# Mutations in a nanobody directed at a universal stress protein

A phenylalanine on a short helix marked the site studied here, on a universal stress protein from Oxalobacteraceae. Aliphatic side chains, a tyrosine, several acidic residues and histidine-bearing loops made up much of the surrounding surface. The binder was a 114-residue nanobody. All structures and changes in binding came from a prediction model's assessment of each interface, and none was measured.

Target sequence: MLKILLAVDGSENSLRAAAYIIKRASAAKDAHEVQLLNVQHPLHGDISAFVGSAQVKQYHHDEGMKAIAKARTMLEQAGIAHQYHLFVGDPASTVVRCAREWGCDEIAVGTQGHTAIANLFLGSVSSKIVSLSDVPVLLVK

Starting nanobody: QVQLVESGGGLVQAGGSLRLSCAASGSTISILTTGWYRQAPGKQRELVAAILRNGLKLYADSVKGRFTLSRDNAKNTVYLQMNSLKPEDTAVYYCNVYGETEYWGQGTQVTVSS

The two are predicted to dock like this:
């Protein structure tokens, strides 16, 4: 059983990472299990003060579900065993912590996310994951 | 990285209207939370209105019904339509976007004369 943490934000790079993991799992003899993860950055404190905690939680839930929707559909259609998880916090440290806590063998991420500005370097979240990870990190372009 | 350019401020008589614009470059504004703040002389900066990534619009009680947010994703711009302006609305208005980090515009002056 190979346990993969797949972190996605709904960007094209994150979806290509999902596609690659599905291709690998479909061709492999060993069972794959995917832990599909999205981490939402917290709302600004001033904005959180305008809304109640229930509305903040609903907002993050809805945004997280949107971020994983395509990857989740891809995994379901490919018949790949998976669970999804939504967190609010620092994306890189949360990904690495979850990989450790869940005993993941590998982390898979896109090279850049939604907020990529320069087309020549690794995104800041992906770079930090590589720096912090205790397990192999698969970076998909 | 992200640059914000505010425009649309000026002098207007009480009861009048202005539309403020916040144009973003270096990131897509529809994936960021955008807030309008204002600061009157001698006062603390206060959040006036915000639009979240999902399009949810929030307004301070002092401006509800008079101010309206909109977002034009094609122009990467957020607008604050300010109607029924009062002298109490006189302030420097700042655009703020919030994501992994926080960015501010330079501010645009709004002056409402009686």
């Amino acid at each position: 059983m190979l346990k993969i943490l797949l972190a996605v934000d709904g960007s094209e790079n994150s979806l290509r990472a999902a596609a690659y993991i599905i291709k690998r799992a479909s061709a492999a003899k060993d069972a794959h299990e995917v832990q599909l993860l999205n981490v939402q950055h917290p709302l600004h404190g001033d904005i959180s003060a305008f809304v109640g905690s229930a509305q903040v939680k609903q907002y993050h839930h809805d945004e997280g579900m949107k971020a994983i929707a395509k990857a989740r559909t891809m995994l379901e259609q490919a018949g790949i065993a998976h669970q999804y998880h939504l967190f609010v916090g620092d994306p890189a440290s949360t990904v690495v912590r979850c990989a450790r806590e869940w005993g993941c063998d590998e982390i898979a991420v896109g090279t850049q996310g939604h907020t990529a500005i320069a087309n020549l370097f690794l995104g800041s979240v992906s770079s930090k994951i590589v720096s912090l990870s205790d397990v192999p990190v698969l970076l998909v372009k | 990285q992200v640059q914000l350019v505010e425009s649309g401020g000026g002098l207007v008589q009480a009861g009048g209207s202005l539309r403020l614009s916040c144009a973003a470059s270096g990131s897509t504004i529809s994936i960021l939370t955008t807030g309008w703040y204002r600061q009157a002389p001698g006062k603390q900066r206060e959040l006036v209105a915000a639009i979240l990534r999902n399009g949810l619009k929030l307004y301070a009680d002092s401006v509800k019904g008079r101010f309206t947010l909109s977002r034009d994703n094609a122009k990467n711009t957020v607008y604050l339509q300010m109607n029924s302006l009062k002298p109490e609305d006189t302030a420097v208005y700042y655009c703020n976007v919030y994501g992994e980090t926080e960015y501010w515009g330079q501010g645009t002056q709004v002056t409402v004369s009686s």

Residues were numbered sequentially along each chain, without an antibody numbering scheme. At the start, the nanobody's framework and CDR2 covered the target's Asp46, Ile47, Phe50, Val51 and Tyr59. CDR3 met the target loop from His41 to His44, and CDR1 reached the target's His114. Each mutant was made from, and compared with, the best-ranked sequence up to that point, called the working design. Mutations always refer to the nanobody.

## Leu58 to Lys

Changing Leu58 to Lys in CDR2 was predicted to strengthen binding. Leucine had rested against the target's Phe50 and Val51, and lysine kept both contacts while adding a hydrogen bond to the target's Gln55. Lysine probably suited this spot because its hydrocarbon stem can cover nonpolar residues while its amino group reaches a polar partner. Nearby, the nanobody's Ala50 and Leu52 left the target's Ile47 for Phe50 and Leu43, respectively. This mutant became the working design.

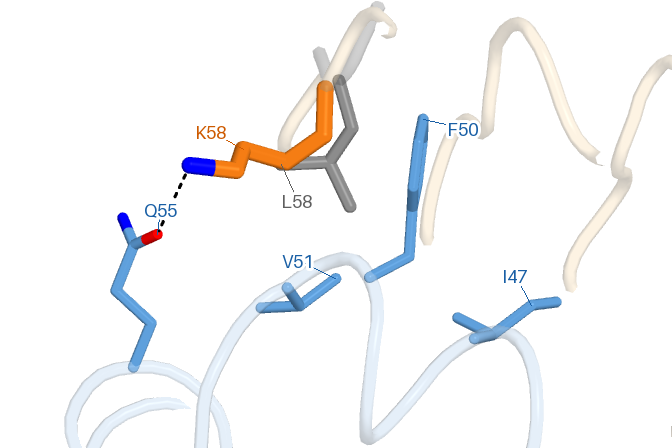
Leu58 to Lys beside the target's Ile47, Phe50, Val51 and Gln55, with the old side chain in gray, the new one in orange and target residues in blue. Dashes in these pictures mark polar contacts in a single prediction; the text follows the consensus of the predictions, so the two can differ.

## Thr28 to Ile and Tyr98 to Asn

Together, Thr28 to Ile in CDR1 and Tyr98 to Asn in CDR3 left predicted affinity about the same. Thr28 had made no lasting contact, and isoleucine only grazed the target's Ala116. Tyr98 had lain against the target's Leu43 and His44, whereas the smaller asparagine merely brushed His44 and Ile47. The aromatic ring therefore seemed dispensable, perhaps because the nanobody's Thr33 took up contact with Leu43. Neither mutation was kept.

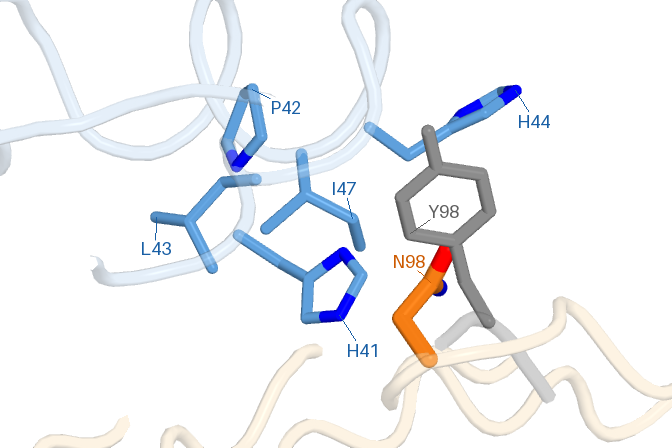
Tyr98 to Asn, shown with the target's His41, Pro42, Leu43, His44 and Ile47.

## Glu100 to Gly

The CDR3 mutant Glu100 to Gly ranked about level with the working design and was set aside. Glutamate's hydrogen bond to the target's Ser124 disappeared, leaving glycine with a faint contact to the target's His41. That bond apparently contributed little, as is common where water can replace a polar partner.

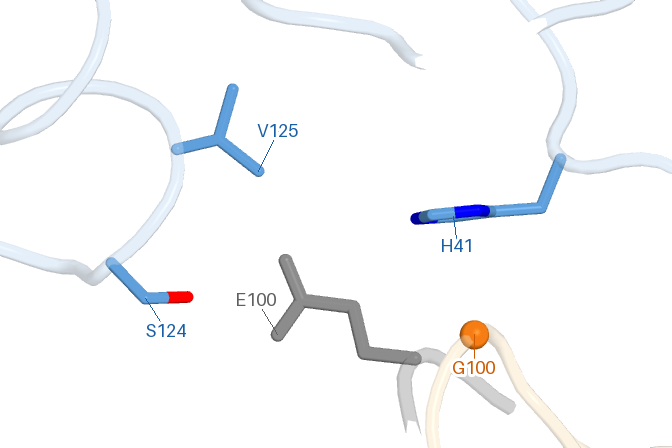
Glu100 to Gly near the target's His41, Ser124 and Val125.

## Gly99 to Asn

No appreciable change in binding was predicted for Gly99 to Asn in CDR3. Glycine had only skimmed the target's His41, and asparagine made an equally marginal approach to the target's Thr115. The nanobody's Glu100 settled against His41. The loop evidently had room for a side chain here but offered it no firm partner, and the working design was unchanged.

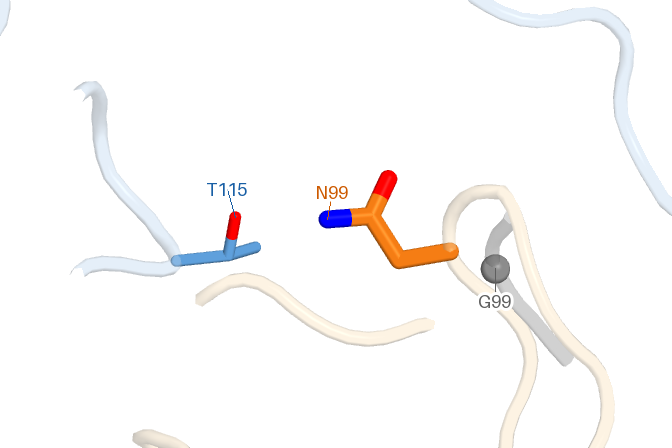
Gly99 to Asn and the target's Thr115.

## Ile31 to Leu

Ile31 to Leu, in CDR1, was predicted to be roughly neutral. Isoleucine had leaned on the target's Thr115, and leucine leaned on the adjacent His114 instead. The two isomers seemed to trade one modest contact for another on the same loop, and the mutation was not adopted at this step.

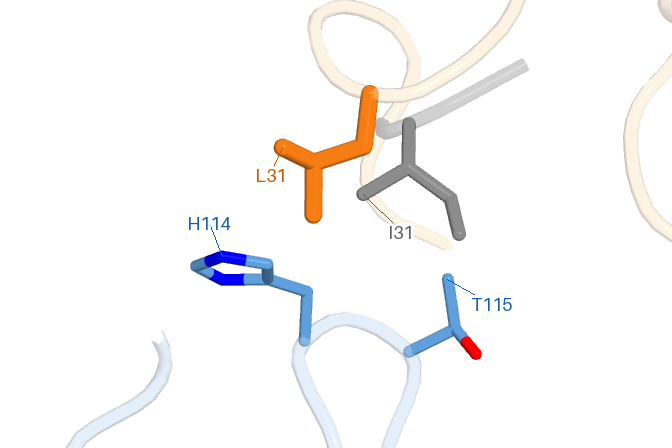
Ile31 to Leu next to the target's His114 and Thr115.

## Leu52 to Val

Predicted affinity fell with Leu52 to Val in CDR2. Leucine had bridged the target's Leu43, Val51 and Tyr59, while valine reached only Leu43 and Tyr59. The nanobody's Tyr98 also shifted from the target's Leu43 to Ile47. Valine is shorter and branches closer to the backbone, so it may have fitted this hydrophobic patch less well. Leucine was retained.

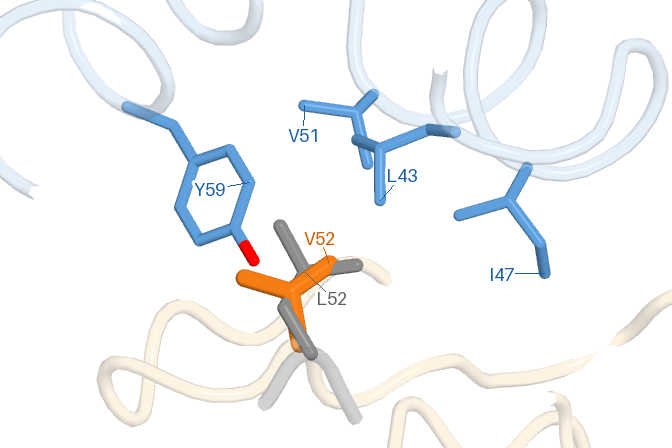
Leu52 to Val among the target's Leu43, Ile47, Val51 and Tyr59.

## Thr28 to Tyr

With Thr28 to Tyr in CDR1, the ranking hardly moved. The large ring reached the target's His114 and Thr115, which threonine had not engaged, but the nanobody's Ile31 lost its contact with Thr115. One CDR1 residue may simply have replaced another on this loop. The mutant was not carried forward.

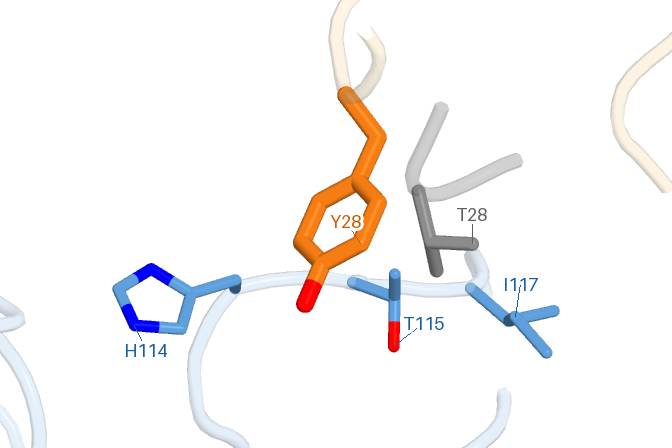
Thr28 to Tyr with the target's His114, Thr115 and Ile117.

## Ile31 to Leu, Thr33 to Val and Leu56 to Phe

Combining Ile31 to Leu and Thr33 to Val in CDR1 with Leu56 to Phe in CDR2 gave a predicted gain. Leu56 had only grazed the target's Val51 and Gln55, whereas phenylalanine lay firmly against both. Val33 kept threonine's contact with the target's Ile47, replacing a hydroxyl with a methyl group beside that nonpolar residue. Leu31 gave up the target's Thr115 for a light touch on His114. Elsewhere, the nanobody's Asn54 gained a hydrogen bond to the target's Asp62, and its Glu100 lost the bond to Ser124.

Since Ile31 to Leu had been neutral alone, better nonpolar coverage from position 33 or 56 was a plausible explanation, although neither was isolated. All three mutations entered the working design.

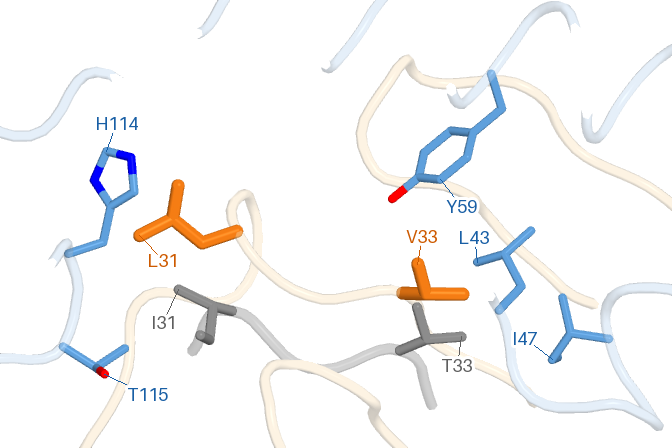
Thr33 to Val and Ile31 to Leu, shown with the target's Leu43, Ile47, Tyr59, His114 and Thr115.

## Val33 to Ile, Lys58 to Phe and Thr101 to Glu

The mutant carrying Val33 to Ile, Lys58 to Phe and Thr101 to Glu ranked worse and was dropped. Position 33 switched from the target's Ile47 to Leu43, while position 101, in CDR3, stayed clear of the target. Phe58 covered the target's Phe50 and Val51, as lysine had, and extended to Gln55. However, the nanobody's Phe56 lost its hold on Val51 and Gln55, and its Asn54 no longer bonded to Asp62. The two rings may have competed for the same surface, though the loss could not be assigned to one mutation.

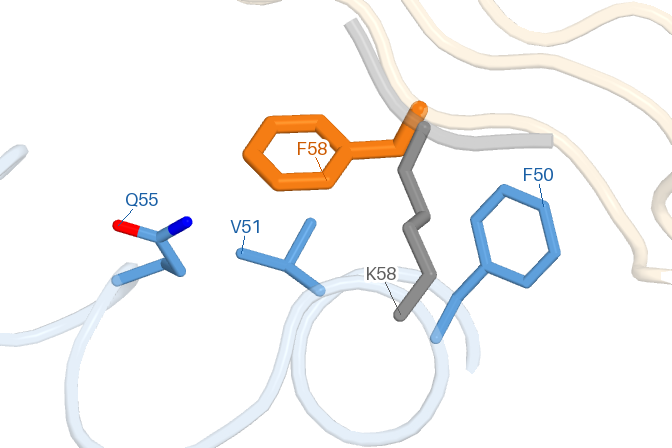
Lys58 to Phe beside the target's Phe50, Val51 and Gln55.

## Leu52 to Ala, Asn54 to Lys and Tyr59 to His

A large predicted loss followed the CDR2 mutations Leu52 to Ala, Asn54 to Lys and Tyr59 to His. Ala52 still met the target's Tyr59, but with far less side chain than leucine. Asn54 had rested on that tyrosine and bonded to the target's Asp62, whereas lysine only skimmed the tyrosine and Glu63. The nanobody's position 59 remained marginal to the target's Phe50. Its Arg53 left the target's Tyr59 and came near the like-charged Lys66.

Reduced bulk, a lost hydrogen bond and charge repulsion could all have contributed, and an added positive charge brought no evident benefit despite the acidic residues nearby. The mutant was discarded.

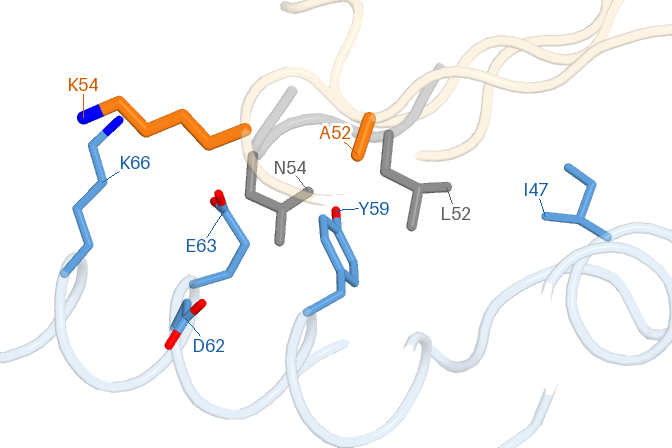
Asn54 to Lys and Leu52 to Ala with the target's Ile47, Tyr59, Asp62, Glu63 and Lys66.

## Val33 to Ser, Ala50 to Ser and Tyr59 to Arg

Val33 to Ser, Ala50 to Ser and Tyr59 to Arg were together predicted to weaken binding. Ser33 lost valine's contact with the target's Ile47 and only brushed its Leu43 and Tyr59. In CDR2, Ser50 sat against the target's Phe50 as alanine had, and Arg59 was as peripheral to that ring as tyrosine had been. Placing hydroxyl groups against a nonpolar surface may have cost hydration without supplying bonding partners. None of the three was kept.

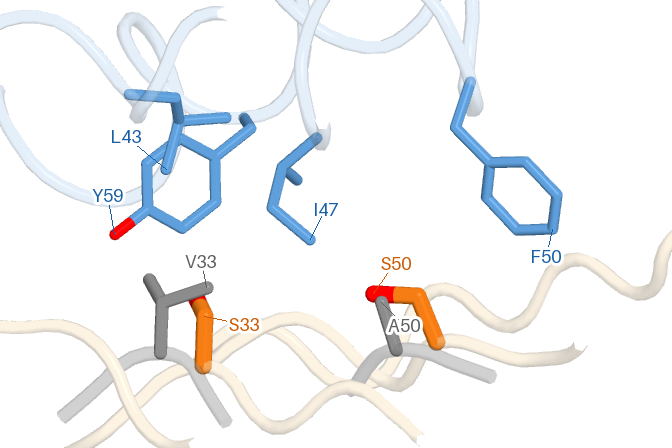
Val33 to Ser and Ala50 to Ser near the target's Leu43, Ile47, Phe50 and Tyr59.

## Tyr98 to Ser and Gly99 to Asn

Predicted affinity rose when Tyr98 to Ser was paired with Gly99 to Asn in CDR3. Serine preserved tyrosine's contact with the target's His44, and asparagine lightly touched the same histidine, where glycine had made no regular contact. The nanobody's Leu31 settled onto the target's His114, and its Leu52 regained Leu43.

Removing the ring may have let neighboring residues seat more closely. However, Asn98 and Asn99 had each appeared in neutral mutants of an earlier working design, so the benefit may have depended on serine, the pairing or the new background. Both mutations were carried forward.

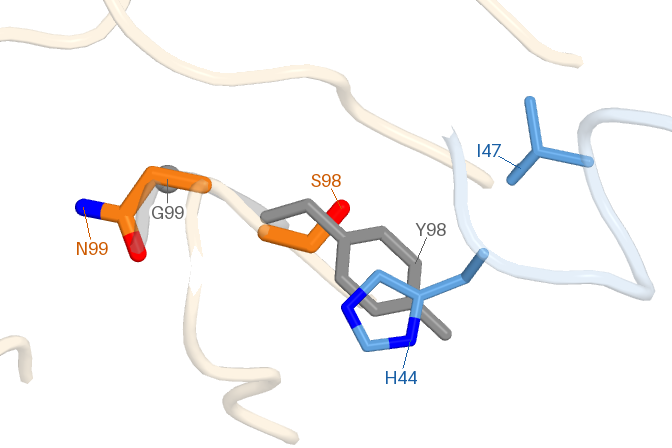
Tyr98 to Ser and Gly99 to Asn beside the target's His44 and Ile47.

## Phe56 to Val and Lys58 to Gly

The double mutant Phe56 to Val and Lys58 to Gly ranked far worse. Phenylalanine had covered the target's Val51 and Gln55, but valine scarcely reached Gln55. Lys58 had lain across the target's Phe50 and Val51 and, in this working design, donated a hydrogen bond to the Phe50 backbone. Glycine kept only traces of those contacts and lost the bond.

The nanobody's Asn54, Ser98 and Glu100 also lost contacts, suggesting that shortening both CDR2 side chains loosened the wider interface. The working design stood.

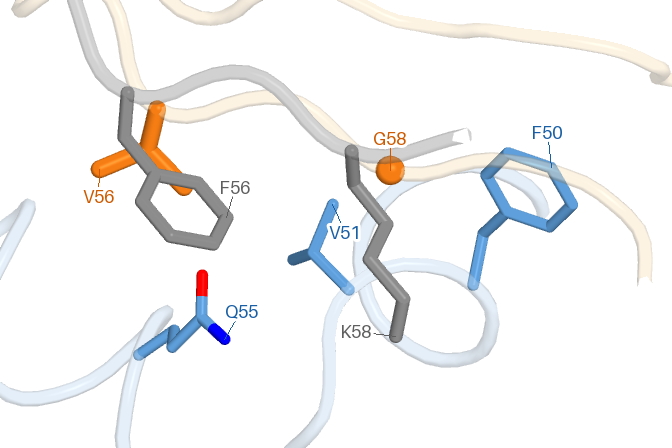
Lys58 to Gly and Phe56 to Val with the target's Phe50, Val51 and Gln55.

## Leu31 to Glu and Leu52 to Pro

Binding was predicted to weaken sharply with Leu31 to Glu and Leu52 to Pro. Glutamate made only glancing contact with the target's His114, on which leucine had rested. Proline kept the target's Tyr59 but lost Leu43, and the nanobody's Lys58 no longer bonded to the Phe50 backbone. Proline restricts the main chain and may have distorted CDR2, although its effect was not separated from that of the new charge. Both mutations were rejected.

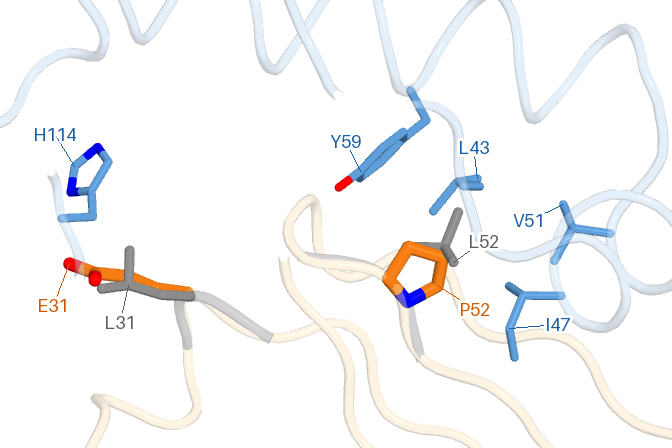
Leu52 to Pro and Leu31 to Glu, shown with the target's Leu43, Ile47, Val51, Tyr59 and His114.

## Leu52 to Ile

Leu52 to Ile produced a predicted loss and was not retained. Isoleucine kept leucine's contacts with the target's Leu43 and Tyr59 and added Val51, so local contacts did not explain the result. Farther away, the nanobody's Leu31 lost the target's His114. Isoleucine and valine both branch at the beta carbon and both ranked below leucine, suggesting that shape mattered here beyond hydrophobicity or reach.

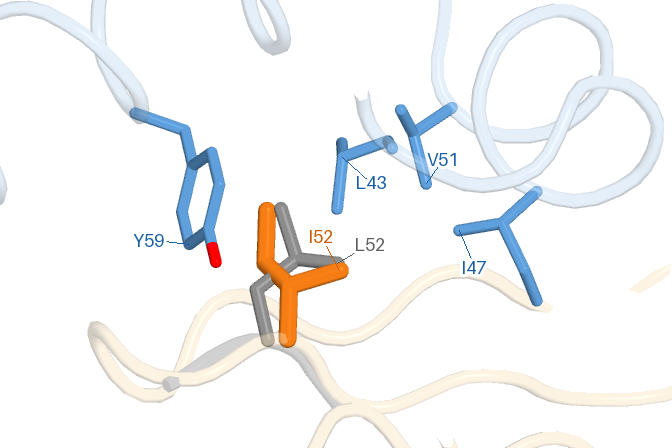
Leu52 to Ile among the target's Leu43, Ile47, Val51 and Tyr59.

## The final design and what the target favored

The best design overall combined Ile31 to Leu, Thr33 to Val, Leu56 to Phe, Leu58 to Lys, Tyr98 to Ser and Gly99 to Asn. It ranked far better than the starting nanobody, and its interface was predicted with confidence.

Final nanobody: QVQLVESGGGLVQAGGSLRLSCAASGSTISLLVTGWYRQAPGKQRELVAAILRNGFKKYADSVKGRFTLSRDNAKNTVYLQMNSLKPEDTAVYYCNVSNETEYWGQGTQVTVSS

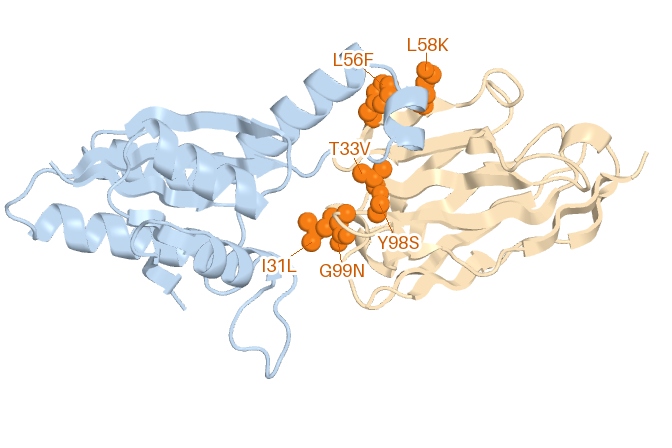
The final complex, with the target in pale blue, the nanobody in pale orange and side chains that differ from the start as orange spheres.

The predictions favored close coverage of the target's Leu43, Ile47, Phe50, Val51 and Tyr59. On the nanobody, leucine at 52 was preferred to every alternative tried. Lysine at 58 supplied both a nonpolar stem and a hydrogen bond donor. Phenylalanine at 56 and valine at 33 were also favored, though only as part of a combination. The nanobody's Leu47, Ala50 and Ala60 gathered around the target's Phe50.

Polar contacts bordered this core, with the nanobody's Tyr37 bonded to the target's Asp46, Arg53 paired with Glu63 and Asn54 bonded to Asp62. None of these was tested by a single mutation. Nanobody positions 28, 31, 99 and 100 tolerated at least some changes, and a small polar side chain sufficed at 98.

The predictions argued against beta-branched residues at 52. With less certainty, because the mutations came in groups, they also disfavored alanine or proline there, serine at 33 and 50, glutamate at 31, lysine at 54, short side chains at 56 and 58, and an aromatic ring at 58 alongside Phe56.